# A nanobody against Alteribacter thioredoxin

Our target was thioredoxin from Alteribacter: MIECSNEENLIKGIEQNKAIVYFYTPMCGTCALANRFLEMTEPLVEENITIYKSNIAFFPTISRAFKVESVPCAVFIEDGKPVEKMYAFQSVTNVYEQIRLFSNRRDTS

Our starting nanobody, numbered sequentially like the target, was: QVQLVESGGGLVQAEGSLRLSCLVSGDTRGSYLMGWYRQAPGKQREFVARIYLDVVTTYADSVRGRFTISKDNSKKTLYLQMGSLQPEDTAVYYCRLPRSNKYWGQGTQVTVSS

Structure prediction before any mutation:
Amino acid sequence: MIECSNEENLIKGIEQNKAIVYFYTPMCGTCALANRFLEMTEPLVEENITIYKSNIAFFPTISRAFKVESVPCAVFIEDGKPVEKMYAFQSVTNVYEQIRLFSNRRDTS
Amino acid sequence: QVQLVESGGGLVQAEGSLRLSCLVSGDTRGSYLMGWYRQAPGKQREFVARIYLDVVTTYADSVRGRFTISKDNSKKTLYLQMGSLQPEDTAVYYCRLPRSNKYWGQGTQVTVSS
Repeated sequence: MIECSNEENLIKGIEQNKAIVYFYTPMCGTCALANRFLEMTEPLVEENITIYKSNIAFFPTISRAFKVESVPCAVFIEDGKPVEKMYAFQSVTNVYEQIRLFSNRRDTS
Repeated sequence: QVQLVESGGGLVQAEGSLRLSCLVSGDTRGSYLMGWYRQAPGKQREFVARIYLDVVTTYADSVRGRFTISKDNSKKTLYLQMGSLQPEDTAVYYCRLPRSNKYWGQGTQVTVSS
């Protein structure tokens, strides 16, 4: 995952790639678990998908534009736009399945 | 294919104002992220302003507080309202969308006289 601490740099990154933006805060136990699930699934993610890790405190305007209501939150970005949000990470298996559905690449090749 | 047509440039005295327009036609799927860039003679092209999801705006430090980016989705037009213009703002101004990053149009010339 790529740590991003600046709204301008995040916008540049999502312009270039299909992306997942993971929002967290440092003092959040469920965020630590979500981070672990994302780390375990990242090697299985399609190469054209980049996962950004973002402390929501540094993203007040973007998080509002994405309508992020709580952390942890993974925002799925396609063509530079938010298309889905995930708040309930639940398990590595669930996180992988949600990312796979977003990718939909496996079944078309 | 997307097409971008800049307009609204011209000659203006220092401290003057101009409003630039960028008409977007063709494939508009990239309109979620729109921006203005400029290139002065002998210099590299530089970022001026960007608008993301209609609400997230960013500006170069040199224009912050003087320029305002906006867009009208119904007209498929991006705007740059330029105020308090200085001779240093003299440049060709270009608009840009994601997926059009291979091509720069002709742009629109802004010339600020002292």

All structures were predicted, and every effect reflects a computed assessment of the interface rather than a measurement.

## The target helix and the binder's CDR1

We began with R50H+R96K+N101P, which ranked far higher than the starting design and became the parent sequence. The start had no reliable binding pose. Now binder H50, in CDR2, lay against target I11, K12 and E15 and hydrogen-bonded to E15, while K96, in CDR3, formed a salt bridge with that same glutamate. P101 made no lasting contact. A compact ring and a lysine plausibly suited this helix better than bulky arginines, although we could not divide the credit.

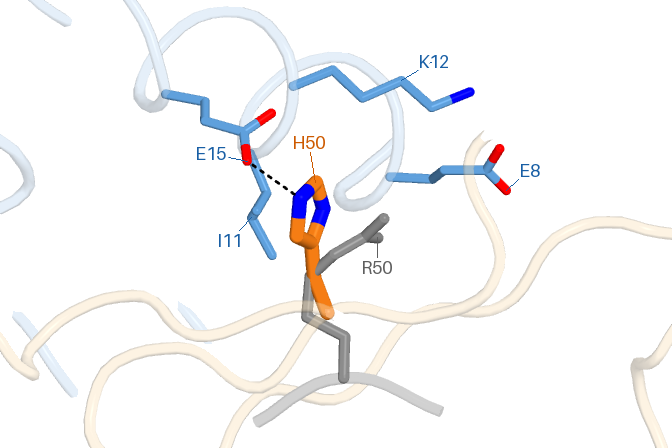
The R50H edit beside target E8, I11, K12 and E15, with the old side chain gray, the new one orange and target residues blue. Each close-up shows one of several predicted models, with close polar atoms joined by dashes; the discussion ignores those that don't recur across predictions.

Next came R29K+G30D in CDR1, which scored above the parent sequence and was carried forward. Binder R29 had only grazed target S109, and neither K29 nor position 30, before or after, held a steady contact. The contacts left this gain unexplained.

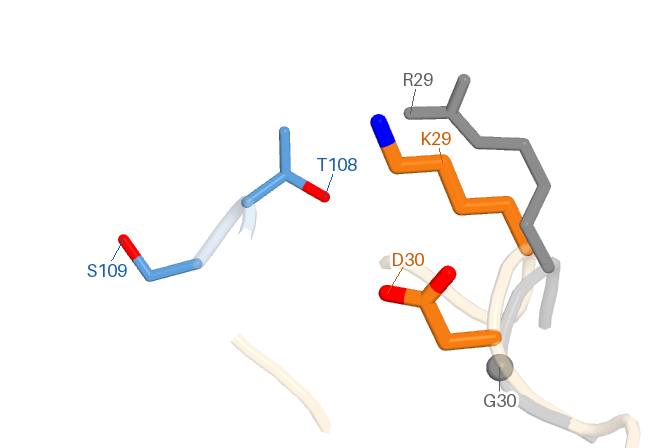
R29K+G30D with target T108 and S109.

L33P+L53I was predicted to be severely damaging. Binder L33 had rested on target I11, I14 and E15, and L53 on A65, F66 and P82, but the mutant had no dependable pose. Proline restricts the backbone and removes its amide hydrogen, while isoleucine branches closer to the backbone than leucine. Either might have disturbed these largely nonpolar contacts.

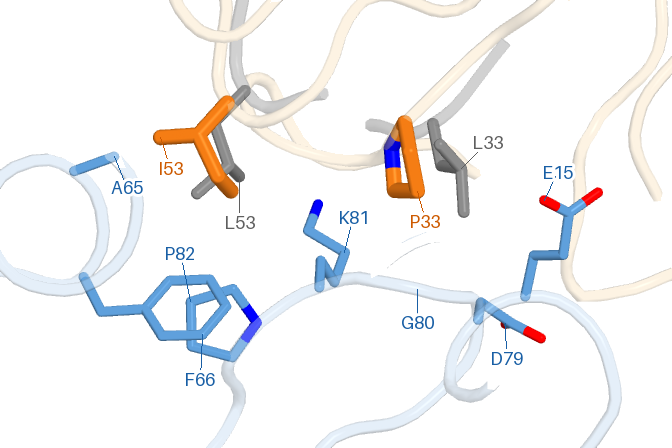
L33P+L53I with target E15, A65, F66 and P82.

## The edges of the binding site

With T58S+K96R, the design ranked far lower than the parent sequence. Binder T58 had leaned on target E7 and E8, and K96 only brushed E15 in this comparison. These looked like mild edits, removing a methyl group and keeping a positive charge, yet the mutant could not be placed with confidence.

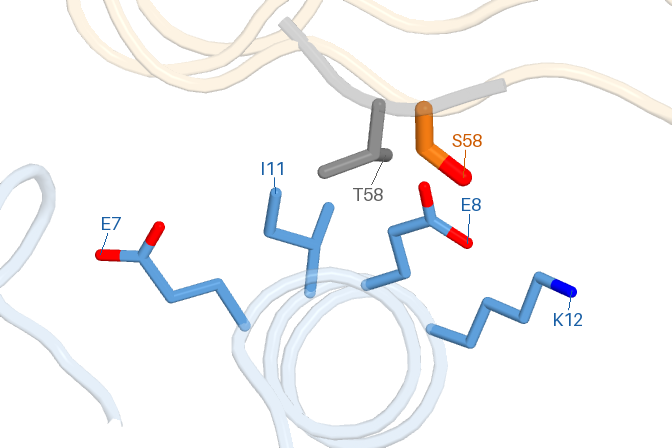
T58S with target E7, E8, I11 and K12.

The mutant Y32M+L53H also scored far below the parent sequence. Binder Y32 had covered target G80 and K81, next to the patch under L53. No trustworthy pose remained, so we could only infer that losing a flat ring, or bringing polar histidine to a hydrophobic patch, spoiled the fit.

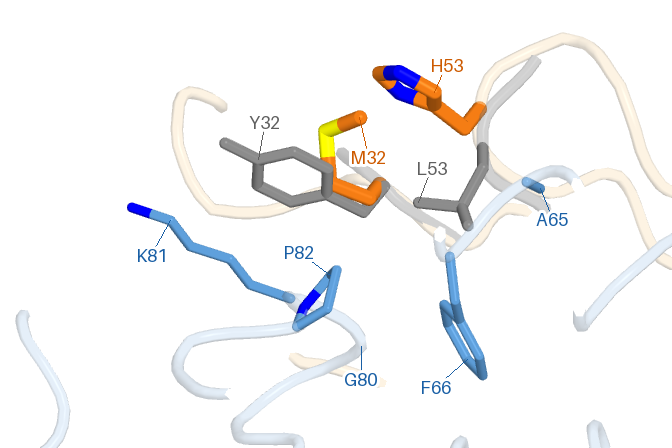
Y32M+L53H, laid onto the earlier design's pose, with target A65, F66, G80, K81 and P82.

K29R+Y32D+T58R was predicted to weaken binding greatly, again leaving the pose uncertain. Binder K29 had no stable contact to lose, but Y32 had sat on target G80 and K81, and T58 on E7 and E8. On charge alone, we might have liked aspartate near lysine and arginine near glutamates. Perhaps shape mattered more.

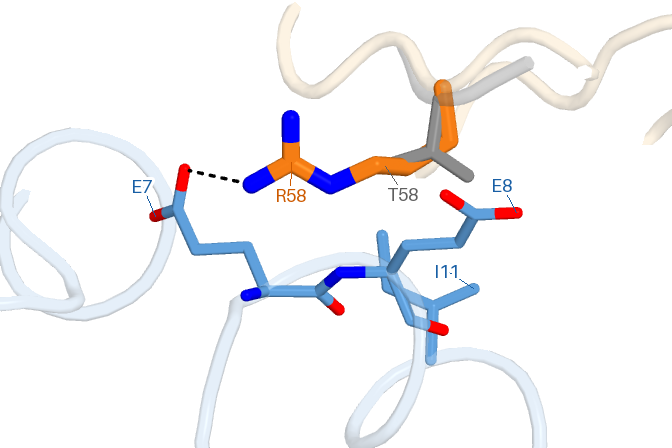
T58R with target E7, E8 and I11.

## Around target E15 and D79

In CDR3, P98V+K102N was predicted to be advantageous, and it gave us a new parent sequence. Binder P98 had touched target E15, whereas V98 reached both E15 and D79. Position 102 stayed out of steady contact. Binder S100 gained a hydrogen bond to D79, while Y37 stopped packing against E15 and R99 against D79. Releasing the proline may have let the loop settle differently, but neither edit was tested alone.

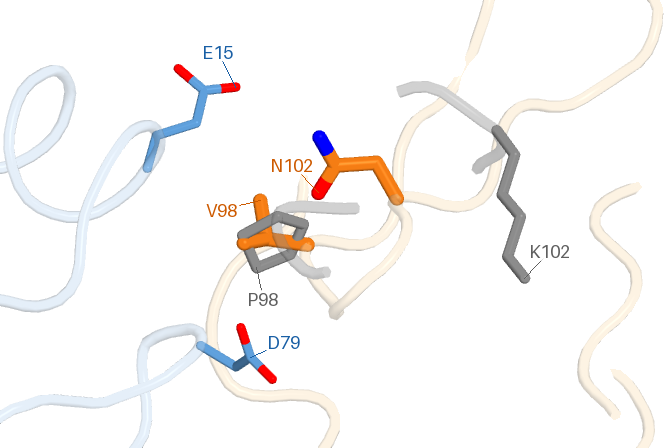
P98V+K102N with target E15 and D79.

H50R+T58S+K96R ranked far lower than this parent sequence. Binder R50 formed a salt bridge with target E15 and still touched I11, but lacked the histidine's contact with K12. S58 kept E8 and lost E7, while R96 retained the salt bridge to E15. Elsewhere, binder F47 came away from target E8 and K12, and Y52 from I62. An added salt bridge apparently could not make up for poorer packing.

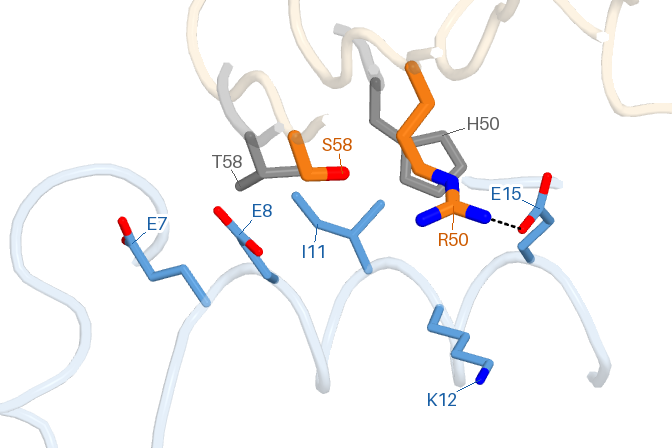
H50R+T58S with target E7, E8, I11, K12 and E15.

We then saw T58S+K96R on the current parent sequence, where it scored far below as well, so the previous drop had not required H50R. Binder S58 hydrogen-bonded to target E8 but no longer reached E7, and R96 still paired with E15. Binder F47 again lost E8 and K12, and L33 lost I11. This suggested a shifted fit along the helix, though we could not say which edit caused it.

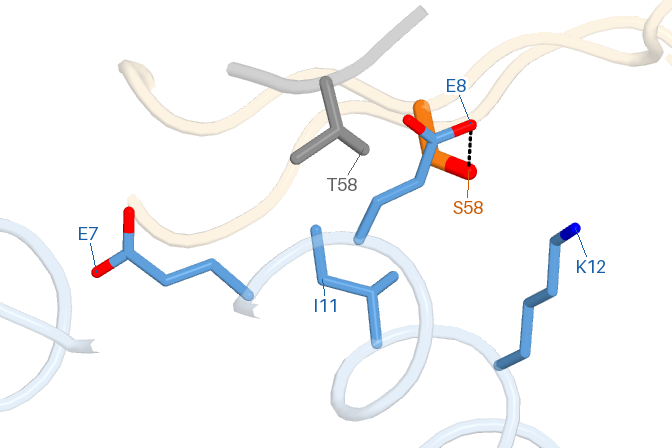
T58S with target E7, E8, I11 and K12.

A large weakening of binding was predicted for K96Y+V98H. Binder Y96 touched target E15 but could not replace the lysine's salt bridge. H98 hydrogen-bonded to the E15 backbone, yet gave up the valine's contact with D79. Binder L33 also lost target I14, and H50 no longer packed against E15. The two rings may have crowded this spot while removing a useful charge.

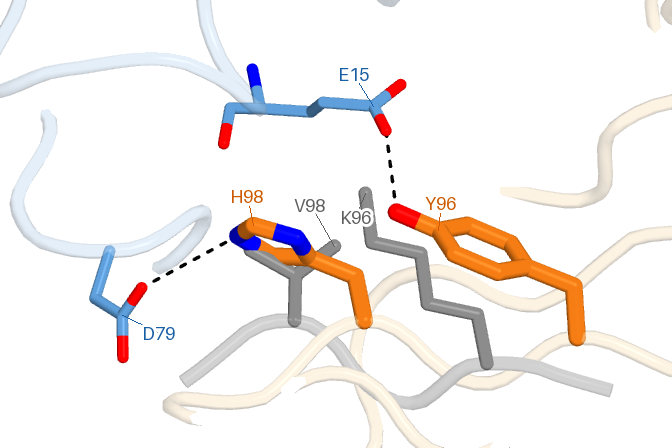
K96Y+V98H with target E15 and D79.

## The hydrophobic patch and its rim

K29I+L53P+Y59N was predicted to be highly damaging, and no convincing pose emerged. Binder K29 had held no steady contact and Y59 had merely skimmed target E8, whereas L53 had covered A65, F66 and P82. That made proline, with its short reach and constrained backbone, the natural suspect, but an unproven one.

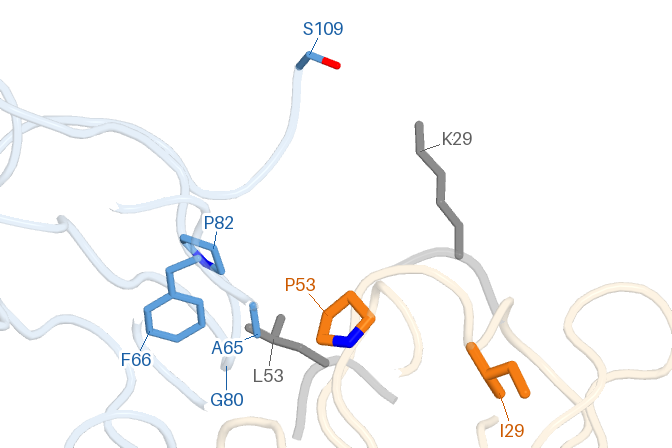
K29I+L53P with target A65, F66, P82 and S109.

Far below the parent sequence, too, scored L33Q+Y52F, which likewise lacked a reliable pose. Binder Y52 had nestled among target I11, I14, I62, F66 and G80, hydrogen-bonding to the G80 backbone. Phenylalanine lacked the hydroxyl for that bond, and glutamine brought a polar amide to where L33 had met target I11 and I14. Both edits plausibly cost something.

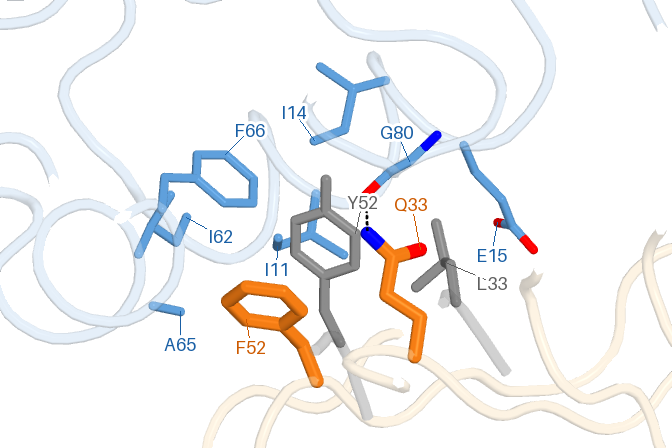
L33Q+Y52F with target I11, I14, E15, I62, F66 and G80.

L33Y+S100N ranked much lower than the parent sequence. Binder Y33 hydrogen-bonded to the backbone of target I11 and still touched E15, but lost the leucine's contact with I14. N100 touched target D79 without the serine's hydrogen bond. Around them, binder Y37 lost its hydrogen bond to target E15, F47 left E8, and H50 left K12. The larger ring may have pushed its neighbors out of place.

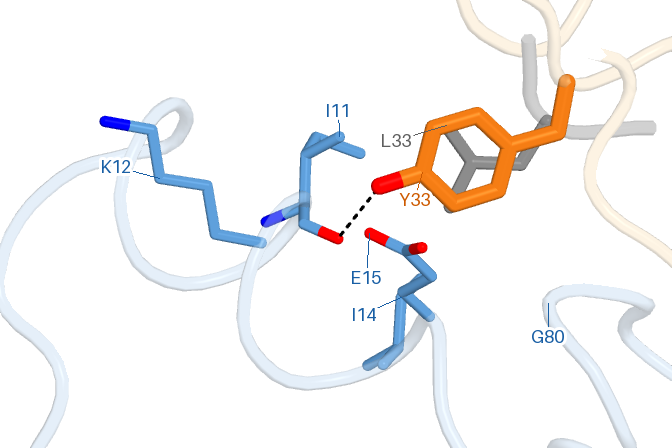
L33Y with target I11, K12, I14 and E15.

Y32F+Y52F, which removed only hydroxyl groups, was predicted to weaken binding, though less drastically. Binder F32 kept target G80 and K81 but lost P82. F52 stayed on I11, I14, F66 and G80, losing I62 and the backbone hydrogen bond. The rings seemed to preserve the pose, with at least one hydroxyl refining it. Since Y52F appeared here in a milder setback, L33Q had probably contributed to the earlier large one.

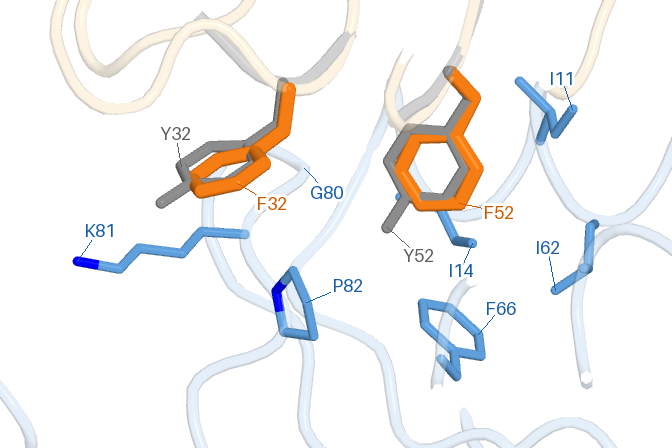
Y32F+Y52F with target I11, I14, I62, F66, G80, K81 and P82.

For K29Q+T58F, the prediction was severe damage. Binder position 29 made no lasting contact either way. F58 lay on target E8 and K12 instead of E7 and E8, while binder F47 lost both E8 and K12, and H50 lost K12. The new ring seemed to compete for surface that the binder already used.

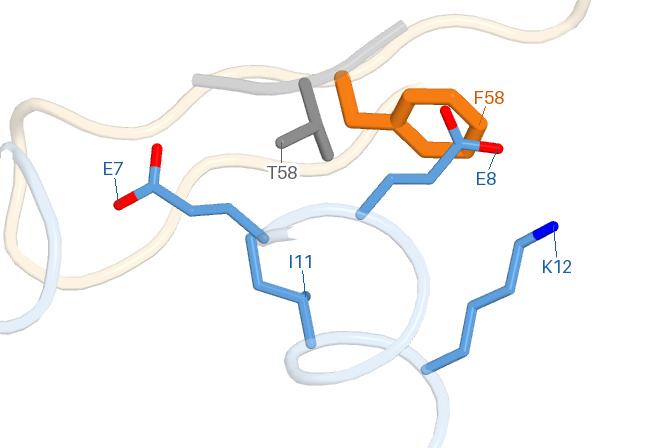
T58F with target E7, E8, I11 and K12.

L53I+S100N was predicted to be tolerated, ranking about level with the parent sequence, which we kept. Binder I53 held target A65 and F66 but not P82, and N100 only grazed D79, without the serine's hydrogen bond. Binder D30 gained contact with target K81. With both edits tolerated here, L33P and L33Y became the likelier causes of the earlier drops, although L33P had been tried on an older parent sequence.

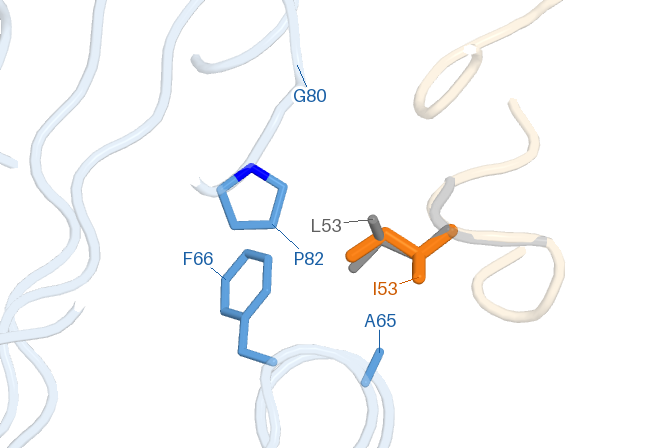
L53I with target A65, F66, G80 and P82.

## The whole interface

The best design overall carried R29K+G30D+R50H+R96K+P98V+N101P+K102N. It ranked far higher than the start and had a confidently predicted interface.

Its sequence was: QVQLVESGGGLVQAEGSLRLSCLVSGDTKDSYLMGWYRQAPGKQREFVAHIYLDVVTTYADSVRGRFTISKDNSKKTLYLQMGSLQPEDTAVYYCKLVRSPNYWGQGTQVTVSS

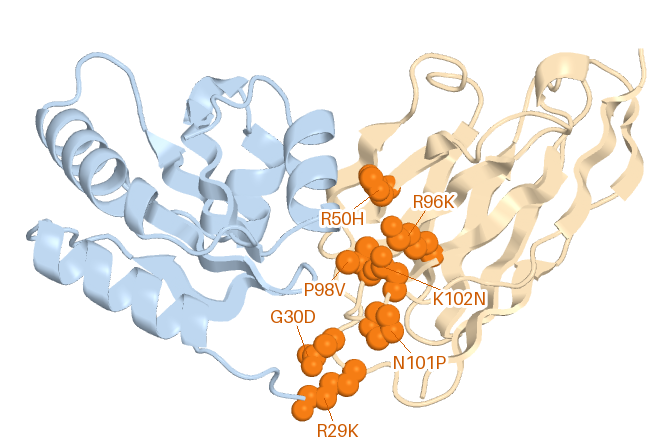
The final complex, with the target pale blue, the binder pale orange and side chains that differ from the start as orange spheres.

So what did this target want? The predictions favored close nonpolar packing on target I11, I14, I62, A65 and F66. Binder L33 and Y52 were central, with L53 and V56 alongside. Position 33 appeared to need leucine's size and hydrophobicity, position 52 a tyrosine able to hydrogen-bond to the target G80 backbone, and position 53 an aliphatic side chain, either leucine or isoleucine.

Around that core, the predictions favored polar partners for target E15: hydrogen bonds from binder Y37 and H50, and a salt bridge from K96. Binder T58 and framework F47 fitted the helix near target E8, which also paired with binder R64 despite the like charge of binder D61 nearby. At the target loop, binder Y32 covered G80, K81 and P82, and V98 met D79, where the S100 hydrogen bond seemed dispensable. Binder D30 formed a salt bridge with target K81 in the final model, though its contact varied between models.

The predictions disfavored mutants with proline, glutamine or tyrosine at binder position 33, proline or histidine at 53, or replacements for Y32, Y52, T58 and K96. Those edits always came in combinations, so individual blame remained an inference. Repeatedly, though, a new hydrogen bond or salt bridge failed to compensate when the surrounding packing was lost.